Designing an antibody against a Flavobacteriales RNA-binding protein

The target is an RNA-binding protein from Flavobacteriales, possibly a single domain of it. The site considered here is mostly helical, with a few loop residues, and mixes hydrophobic and charged side chains.

Target sequence: MKRIRKTERINVMLNDFMNQEKISDGIFNVKINEAWKKSVGKNIYKYTKSVNLKDNILYIEVDNPILKHEILYSKQKIIDMLNEEINEKIIDKIILR

The binder is an antibody Fv with heavy (HC) and light (LC) chains, each numbered sequentially. Residues without a chain label belong to the target.

Starting sequences: VH: EVQLVESGGGLMRPGGSLKLSCAASGFSFGFYSMSWVRQTPEKRLEWVAYIDNDDTDKYYADTEKGRFTISRDNAKNTLYLQLSSLKIEDTAMYYCVREMTLFQPFEYWGQGTSVTVSS VL: DIKMTQSPSSMYASLGERVTFTCKASQDIENKLSWFQQRPGKSPKTLIYRASRLEDGVPSRFSGSGSGQDYSLTISSLEYEDMGVYFCLQLRTLPLTFGGGTKLELK

Co-folded model of the target and the binder:
């Protein structure tokens, strides 16, 4: 798909392919948000401001200092849960904001 | 340090009722899902019940359906299990277990409280 | 319900020996499996989650492996404190179900 087929990959399809990379990020961010909601439960989810994946790093913003502390102690478990739920190994690291 | 201390066990006759408690400390209790797990005299482990962090989602094993009620008081950092219509097969050591989600491993276990049901 | 079958039900092993326990699920559980250790007179303690991931504070001589329906727990070099009963638990589907346990004795 990203593969430049003959000529089209670089020109008109490049506009589409530029958006393909952004679309893929958007698809994974939707999947990540659904996985986060499912994995942490409703009440933890309601303190979550955002969950965004970029370059295999999951950025989590929560509106609660206590929740930040609890997530810090569970980073690898959260990574494992989310990657398993998505059925792809796309998260390598968590950064809390 | 994370601590889970169960209490409220005892000797009961069939048909009786008992309320177990689990006092939690060393962590933010209200952000964690919790479970009860029991160990029979034959040493088999059986999951009993699950409650999410604000008690909106509760799940029970089939054998306890309708007889047991899991609840929590986040202001008191306490998990409860109400046992009703007790049967001899409910004889077990009952453990309080901390979990973040329903499908995460049970990472911390209490020491247990003993329930014996006999006539 | 997913049935979890552990084998052997008991075994004897010497200090320093490599030991392996198995746990078989009645259906694919997608690595949603935990291992627990119960030392004599103590409550269970989590060793492994997600089939192969070591819980914090668990010695590196413990390891888990497997996929699908077939899982194993290995102790690379048996220590005296490793005596006890080992349980597996599937977390794929409610109700959550444990294996029957494997008793490990020193000999």
């Amino acid at each position: 798909m990203k593969r430049i087929r003959k000529t089209e990959r670089i020109n008109v399809m490049l506009n589409d392919f530029m958006n393909q990379e952004k679309i893929s990020d958007g698809i994974f961010n939707v999947k990540i948000n659904e996985a986060w909601k499912k994995s942490v439960g409703k009440n933890i989810y309601k303190y979550t401001k955002s969950v965004n994946l970029k370059d295999n790093i999951l950025y989590i913003e929560v509106d609660n200092p206590i929740l930040k502390h609890e997530i810090l102690y569970s980073k690898q478990k959260i990574i494992d849960m989310l990657n398993e739920e998505i059925n792809e190994k796309i998260i390598d690291k968590i950064i809390l904001r | 340090e994370v601590q889970l201390v169960e209490s409220g066990g005892g000797l009961m006759r069939p048909g009786g009722s008992l309320k177990l408690s689990c006092a939690a400390s060393g962590f933010s209790f209200g952000f964690y899902s919790m479970s009860w797990v029991r160990q029979t005299p034959e040493k088999r482990l059986e999951w009993v019940a699950y409650i999410d962090n604000d008690d909106t989602d509760k799940y029970y094993a089939d054998t306890e359906k309708g007889r047991f009620t899991i609840s929590r008081d986040n202001a008191k950092n306490t998990l409860y299990l109400q046992l009703s219509s007790l049967k001899i097969e409910d004889t077990a050591m009952y453990y309080c277990v901390r979990e973040m989600t329903l499908f995460q491993p049970f990472e911390y276990w209490g020491q247990g409280t003993s329930v014996t049901v006999s006539s | 319900d997913i049935k979890m079958t552990q084998s052997p039900s008991s075994m004897y092993a010497s200090l320093g020996e490599r030991v392996t326990f198995t746990c078989k699920a009645s259906q694919d559980i997608e690595n949603k499996l935990s291992w627990f250790q119960q030392r004599p007179g103590k409550s269970p303690k989590t060793l492994i989650y997600r089939a192969s991931r070591l819980e914090d504070g668990v010695p590196s001589r413990f390891s888990g492996s497997g996929s699908g329906q077939d899982y194993s727990l290995t102790i690379s070099s048996l220590e005296y404190e490793d005596m006890g009963v080992y349980f597996c638990l599937q977390l794929r589907t409610l109700p959550l179900t444990f294996g029957g346990g494997t008793k490990l004795e020193l000999k």

All structures and outcomes here are computed, and none is measured. Each design is made from and compared with the best so far, called the reference. Initially this is the starting antibody, which the model cannot place reliably on the target.

Design 1 combines HC D54T in CDR-H2 with LC E55Y in CDR-L2, replacing acidic residues that have no defined contacts. Predicted binding is weaker. The placement remains uncertain, so no structural explanation is available.

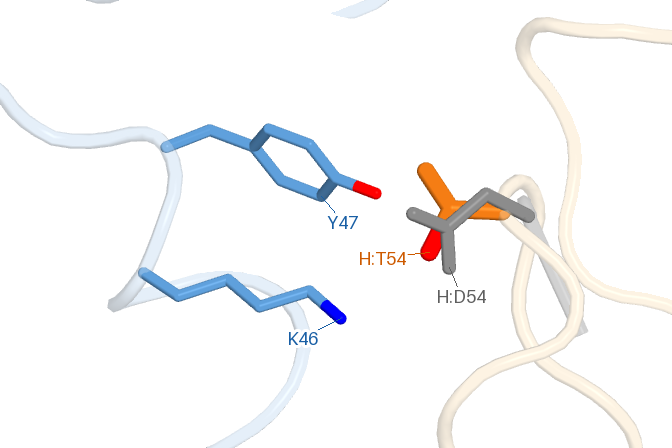
HC D54T near target K46 and Y47, with the old side chain gray, the new one orange and target residues blue. Only one of the repeated predictions is pictured each time, with dashes for its possible hydrogen bonds; only those that persist from model to model count as bonds in the text.

Design 2 makes HC S28I and HC Y32R in CDR-H1, and HC D54G and HC D57W in CDR-H2, again at positions without known partners. Predicted affinity decreases, and there is still no dependable binding geometry to interpret.

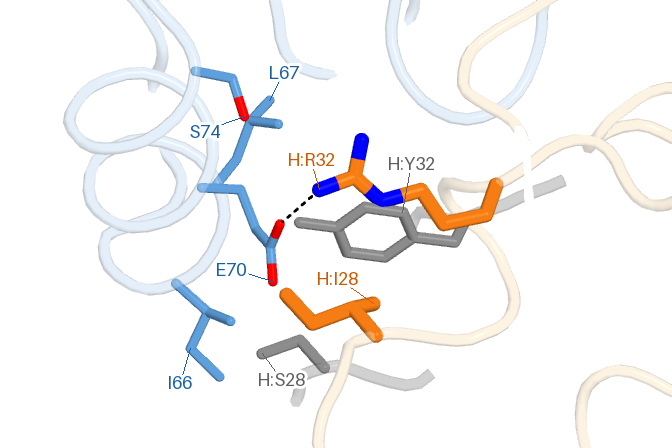
HC S28I and HC Y32R with target I66, L67, E70 and S74.

Design 3 pairs HC N53L in CDR-H2 with HC Q104Y in CDR-H3, enlarging the nonpolar surface at positions whose contacts are undefined. Predicted affinity is lower. The antibody remains unsettled, and the starting sequence stays the reference.

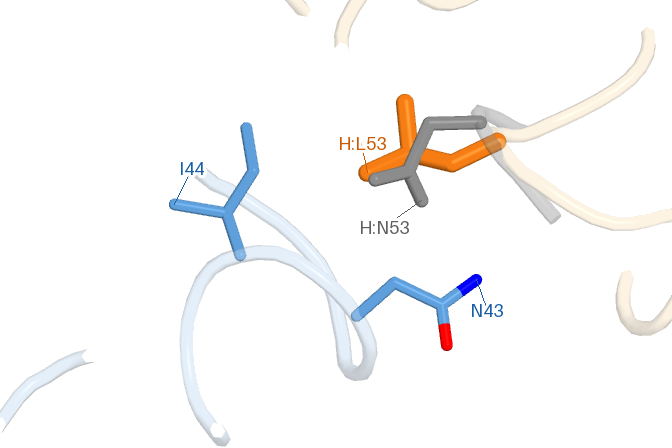
HC N53L beside target N43 and I44.

Design 4 introduces HC S28A in CDR-H1 and HC T101L in CDR-H3, removing hydroxyl groups with no established partners. The modelled interface improves, and the antibody now has a defined position. HC A28 lies against E70 and hydrogen-bonds to it through the backbone, while HC L101 packs against I44 and I71. Leucine plausibly anchors the loop on these hydrophobic residues, though the mutations are not tested separately. This design becomes the reference.

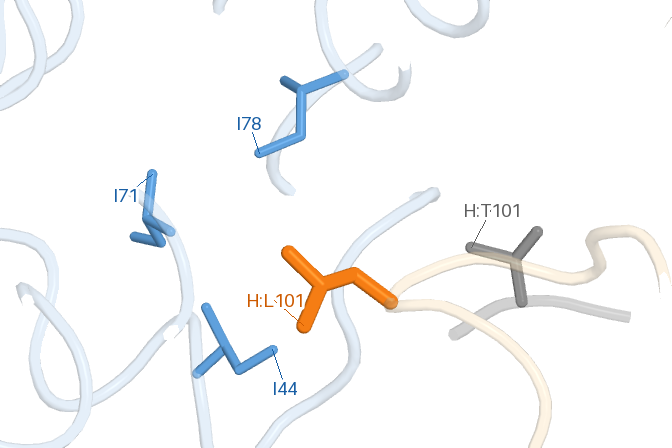
HC T101L with target I44, I71 and I78.

Design 5 makes HC Y32R and HC N53Q. The tyrosine packs and hydrogen-bonds with E70, and the asparagine touches N43 and bonds to the V40 backbone. The pair is predicted to destabilize the complex. The antibody shifts: HC R32 forms a salt bridge with E70, HC Q53 keeps only the N43 packing, and HC F31 reaches N64. The new charge pair may not repay the lost aromatic packing and backbone bond.

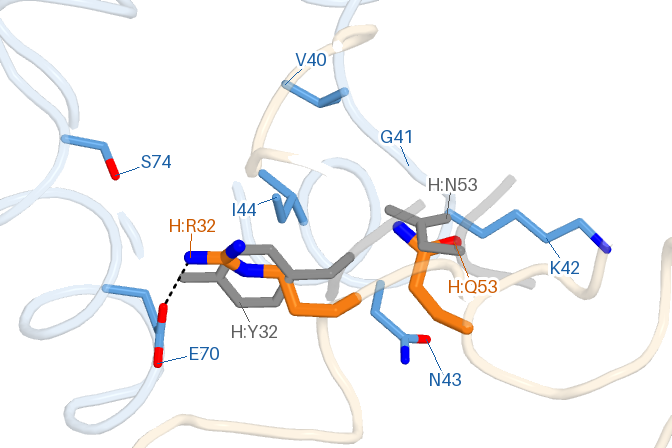
HC N53Q and HC Y32R with target V40 through I44, E70 and S74.

Design 6 combines HC F27V, HC D54E, HC T56I and LC R50F. HC F27 grazes E70, HC D54 and HC T56 rest against K42, and LC R50, in CDR-L2, touches M81 and forms a salt bridge with E84. Predicted affinity is about the same, so the reference stands. HC V27 meets I66, HC E54 meets N43, HC I56 only brushes K42, and LC F50 covers D80, M81 and E84. This packing may offset the loss of the salt bridge, the HC A28 bond to E70 and the HC F31 contact with N43.

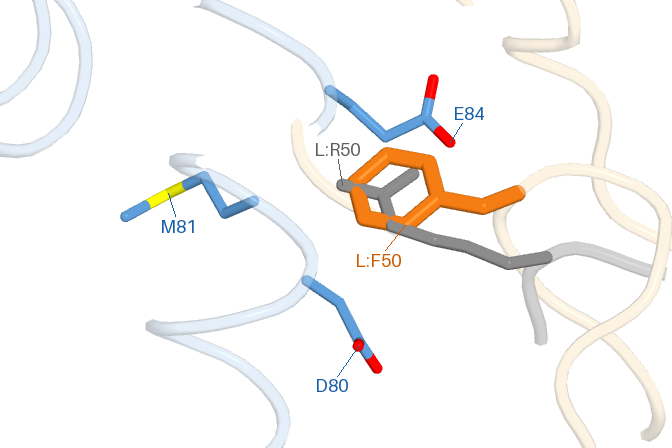
LC R50F with target D80, M81 and E84.

Design 7 tries HC Q104Y and LC R50H. Both original residues touch M81, and the arginine also pairs with E84. Predicted binding is essentially unchanged, and neither mutation is kept. HC Y104 finds no lasting partner, LC H50 packs and hydrogen-bonds with E84, and a shift lets the HC N53 backbone bond to N43. The salt bridge at LC position 50 appears replaceable.

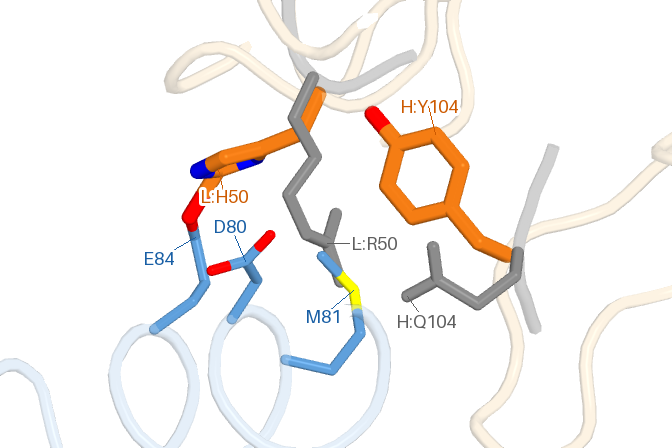
LC R50H and HC Q104Y near target D80, M81 and E84.

Design 8 joins HC N53Q to HC Q104D, altering residues that contact V40 and N43, and M81, respectively. Predicted affinity holds roughly level, leaving the reference in place. HC Q53 now bonds to the backbone of V40, K42 and N43, HC D104 touches K77, and HC T56 bonds to K42, but HC L102 loses V40. Gains and losses may cancel. Comparison with design 5 shows that the same glutamine can make different contacts in different company.

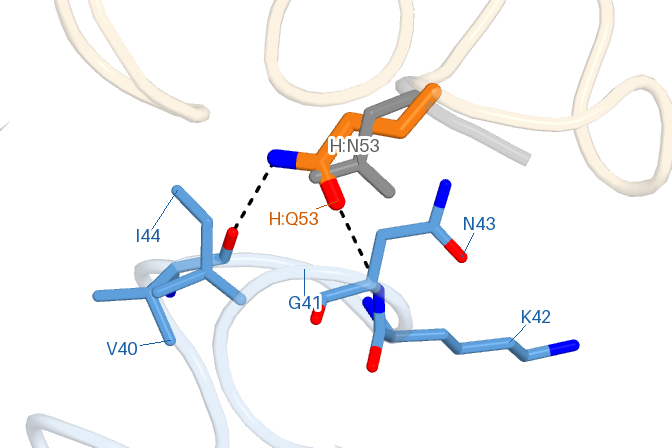
HC N53Q beside target V40 through I44.

Design 9 makes HC F31V and LC R50K. The CDR-H1 phenylalanine nestles among N43, I44, Y47 and L67, and the arginine contacts M81 and E84. Predicted affinity decreases sharply, and the antibody no longer has a reliable placement. Since earlier designs tolerate less conservative replacements of LC R50, the likelier cause is that valine cannot fill the space the ring occupied.

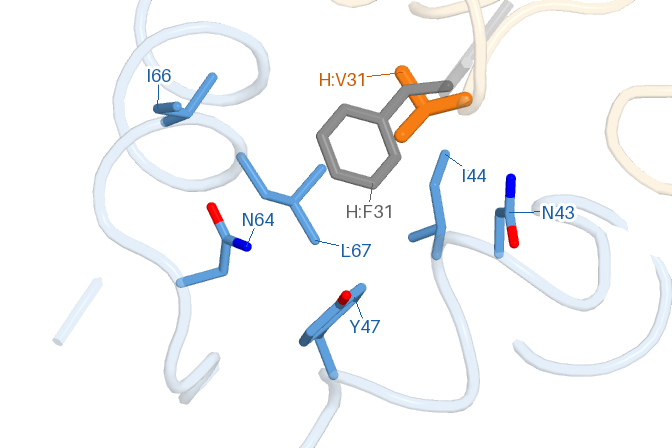
HC F31V with target N43, I44, Y47, N64, I66 and L67.

Design 10 combines HC N53V with LC R50H, replacing the residues that bond to the V40 backbone and to E84. The modelled interface deteriorates. LC H50 again hydrogen-bonds to E84, while HC V53 merely touches N43. HC Q104 gains K77, but HC M100 loses it and HC L102 loses V40. Valine has no polar group to offer the target backbone, which probably contributes.

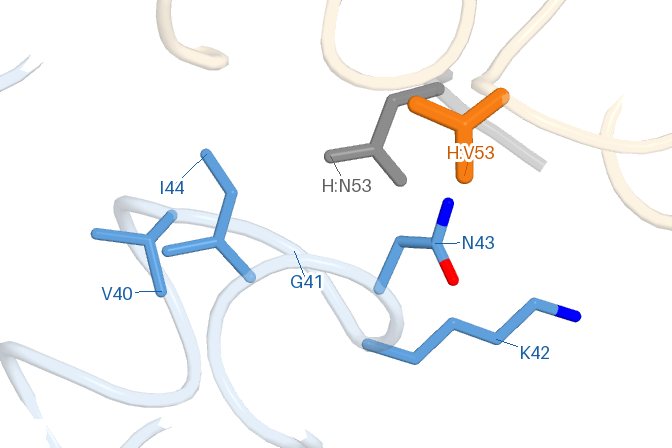
HC N53V beside target V40 through I44.

Design 11 introduces HC T56Q and HC E107Y. The threonine rests against K42, and the CDR-H3 glutamate forms a salt bridge with K77. Predicted binding is weaker. HC Q56 still touches K42, but HC Y107 makes no persistent contact, and the shifted antibody loses HC A28's contacts with E70 and HC F31's with N43. Removing a charge partner of K77 is a plausible cause.

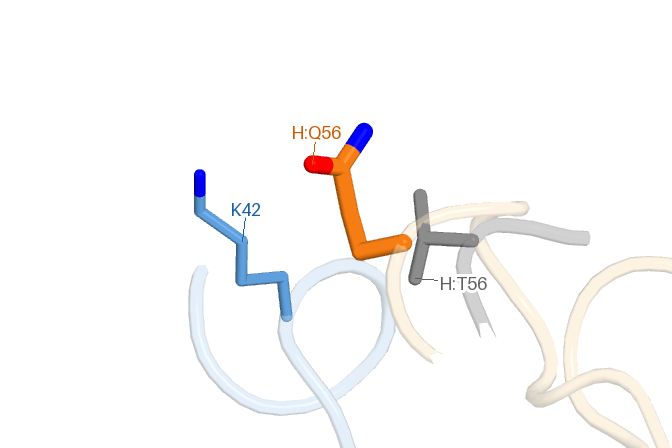
HC T56Q with target K42.

Design 12 makes HC T56D, at the K42 contact, and HC L102V, where the CDR-H3 leucine touches S39, V40 and M81. These mutations are predicted to stabilize the complex, and both are carried forward. HC D56 forms a salt bridge with K42, HC V102 packs against V40, I78 and M81, and HC L101 gains S74 as the antibody shifts. Aspartate complements the lysine as isoleucine and glutamine cannot, and the shorter valine may seat the loop better. Either could account for the gain.

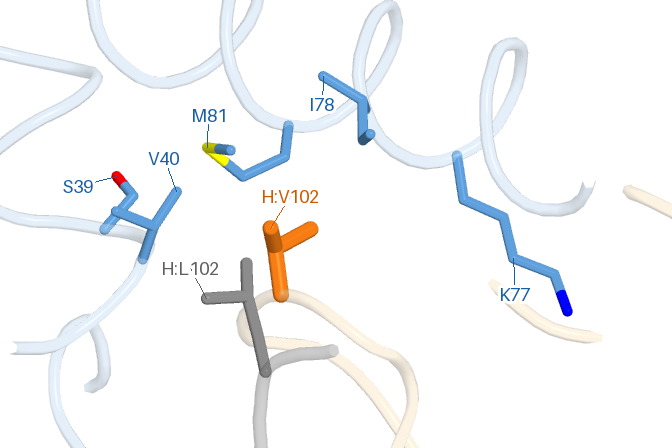
HC L102V with target S39, V40, K77, I78 and M81.

Design 13 combines HC N53D, HC M100L, HC F103G and LC R53F. HC N53 contacts N43 and the V40 backbone, HC M100 touches K77, HC F103 skims S39 and M81, and LC R53 forms a salt bridge with D80. Predicted affinity increases, making this the reference. HC D53 bonds to the backbone of K42, N43 and I44, which suggests that its carboxylate suits the amide groups at the start of this helix. HC G103 makes a main-chain hydrogen bond with S39, perhaps because glycine allows a closer approach. HC L100 touches both K77 and M81, and LC F53 lies across D80 and E84. HC P105 and the framework residue LC Y49 also reach M81, and LC Y49 bonds to D80. No single mutation can take the credit.

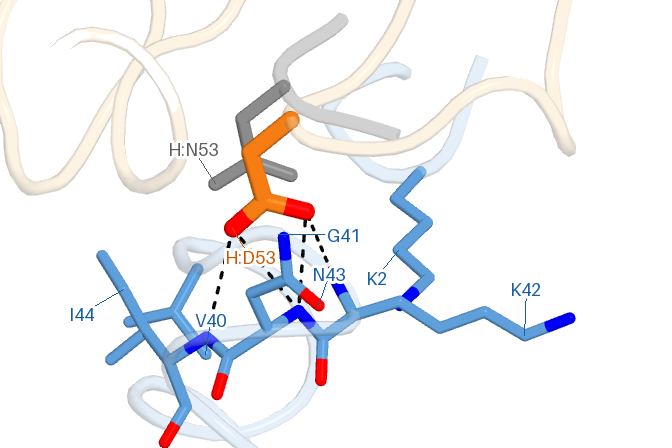
HC N53D with target K2 and V40 through I44.

Design 14 carries only HC P105T, replacing a CDR-H3 proline that packs against M81. Predicted affinity is higher, and this becomes the reference. HC T105 makes only marginal contact with M81, so the contacts do not explain the gain. Removing proline's backbone constraint may help the loop.

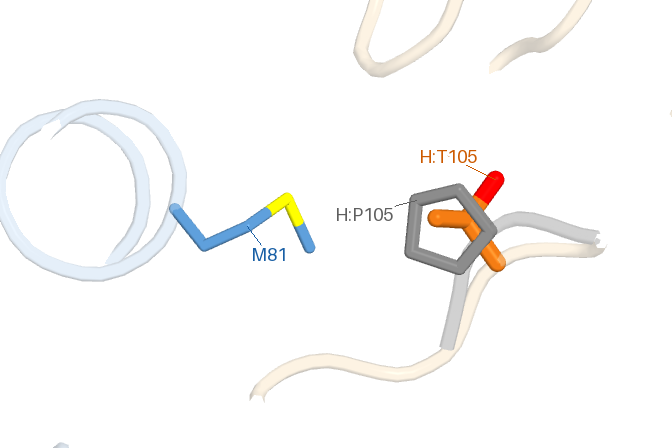
HC P105T with target M81.

Design 15 makes HC A28S, HC F31R, HC L101A and LC Y49E. HC A28 contacts E70, HC F31 sits among N43, I44, Y47, I66 and L67, HC L101 touches I44, E70 and I71, and LC Y49 contacts K77, D80 and M81. Predicted binding is much weaker, with no trustworthy placement. Putting a charge among nonpolar residues and shortening the leucine probably undermine the hydrophobic anchors, and LC E49 may repel D80.

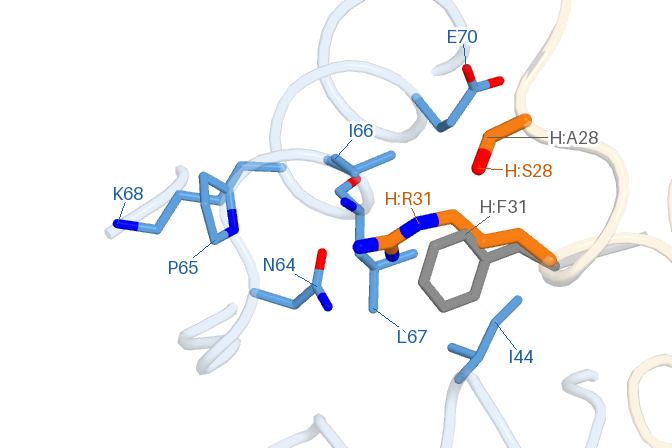
HC F31R and HC A28S with target I44, N64 through K68, and E70.

Design 16 combines HC F31Y, HC D52Y, HC L101G and HC E107F. HC F31 and HC L101 make the packing contacts just described, HC D52 bonds to the K42 backbone, and HC E107 pairs with K77. The modelled interface deteriorates severely and loses its defined geometry. Several hydrophobic and polar contacts are disturbed together, so whether tyrosine alone could serve at HC position 31 remains unknown.

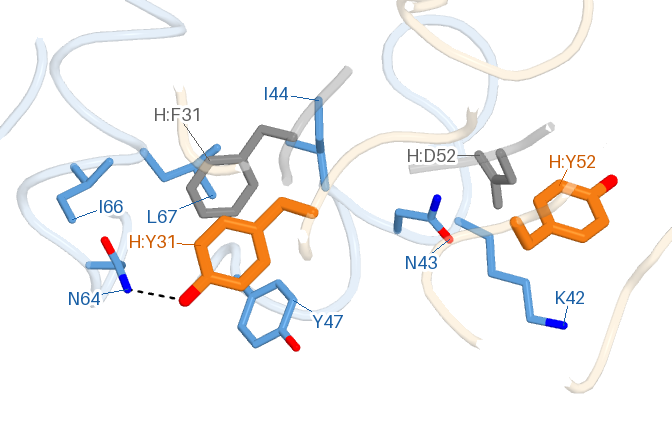
HC F31Y and HC D52Y with target K42, N43, I44, Y47, N64, I66 and L67.

Design 14 is the best overall, with a confidently modelled interface and predicted binding far stronger than at the start. It carries HC S28A, N53D, T56D, M100L, T101L, L102V, F103G and P105T, together with LC R53F.

Final sequences: VH: EVQLVESGGGLMRPGGSLKLSCAASGFAFGFYSMSWVRQTPEKRLEWVAYIDDDDDDKYYADTEKGRFTISRDNAKNTLYLQLSSLKIEDTAMYYCVRELLVGQTFEYWGQGTSVTVSS VL: DIKMTQSPSSMYASLGERVTFTCKASQDIENKLSWFQQRPGKSPKTLIYRASFLEDGVPSRFSGSGSGQDYSLTISSLEYEDMGVYFCLQLRTLPLTFGGGTKLELK

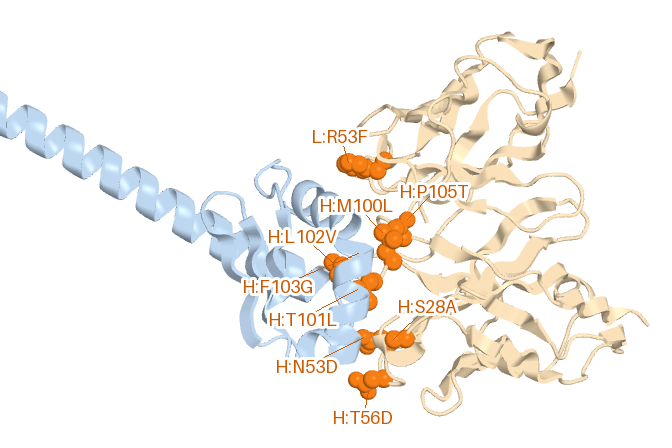
The final complex, with the target pale blue, the binder pale orange and mutated side chains as orange spheres.

The predictions favor a hydrophobic center: phenylalanine at HC 31 against I44, Y47, I66 and L67, leucine at HC 101 against I44 and I71, and valine at HC 102 against W36, V40 and I78. HC L100 and LC Y49 cover M81, while HC A28 and HC Y32 hydrogen-bond to E70. Glycine at HC 103 and threonine at HC 105 complete the preferred CDR-H3.

Around this center, the predictions favor complementary polar groups. HC D52 and HC D53 engage the target backbone around K42, and HC D56 and HC D57 pair with its side chain. HC E107, LC E55 and LC D56 pair with K77, while LC K32 and LC R50 pair with E85, although LC 50 tolerates some change. Judging from designs with several mutations each, the changes to avoid are small or charged residues at HC 31, truncation of HC L101, nonpolar residues at HC 53 and loss of the acid at HC 107.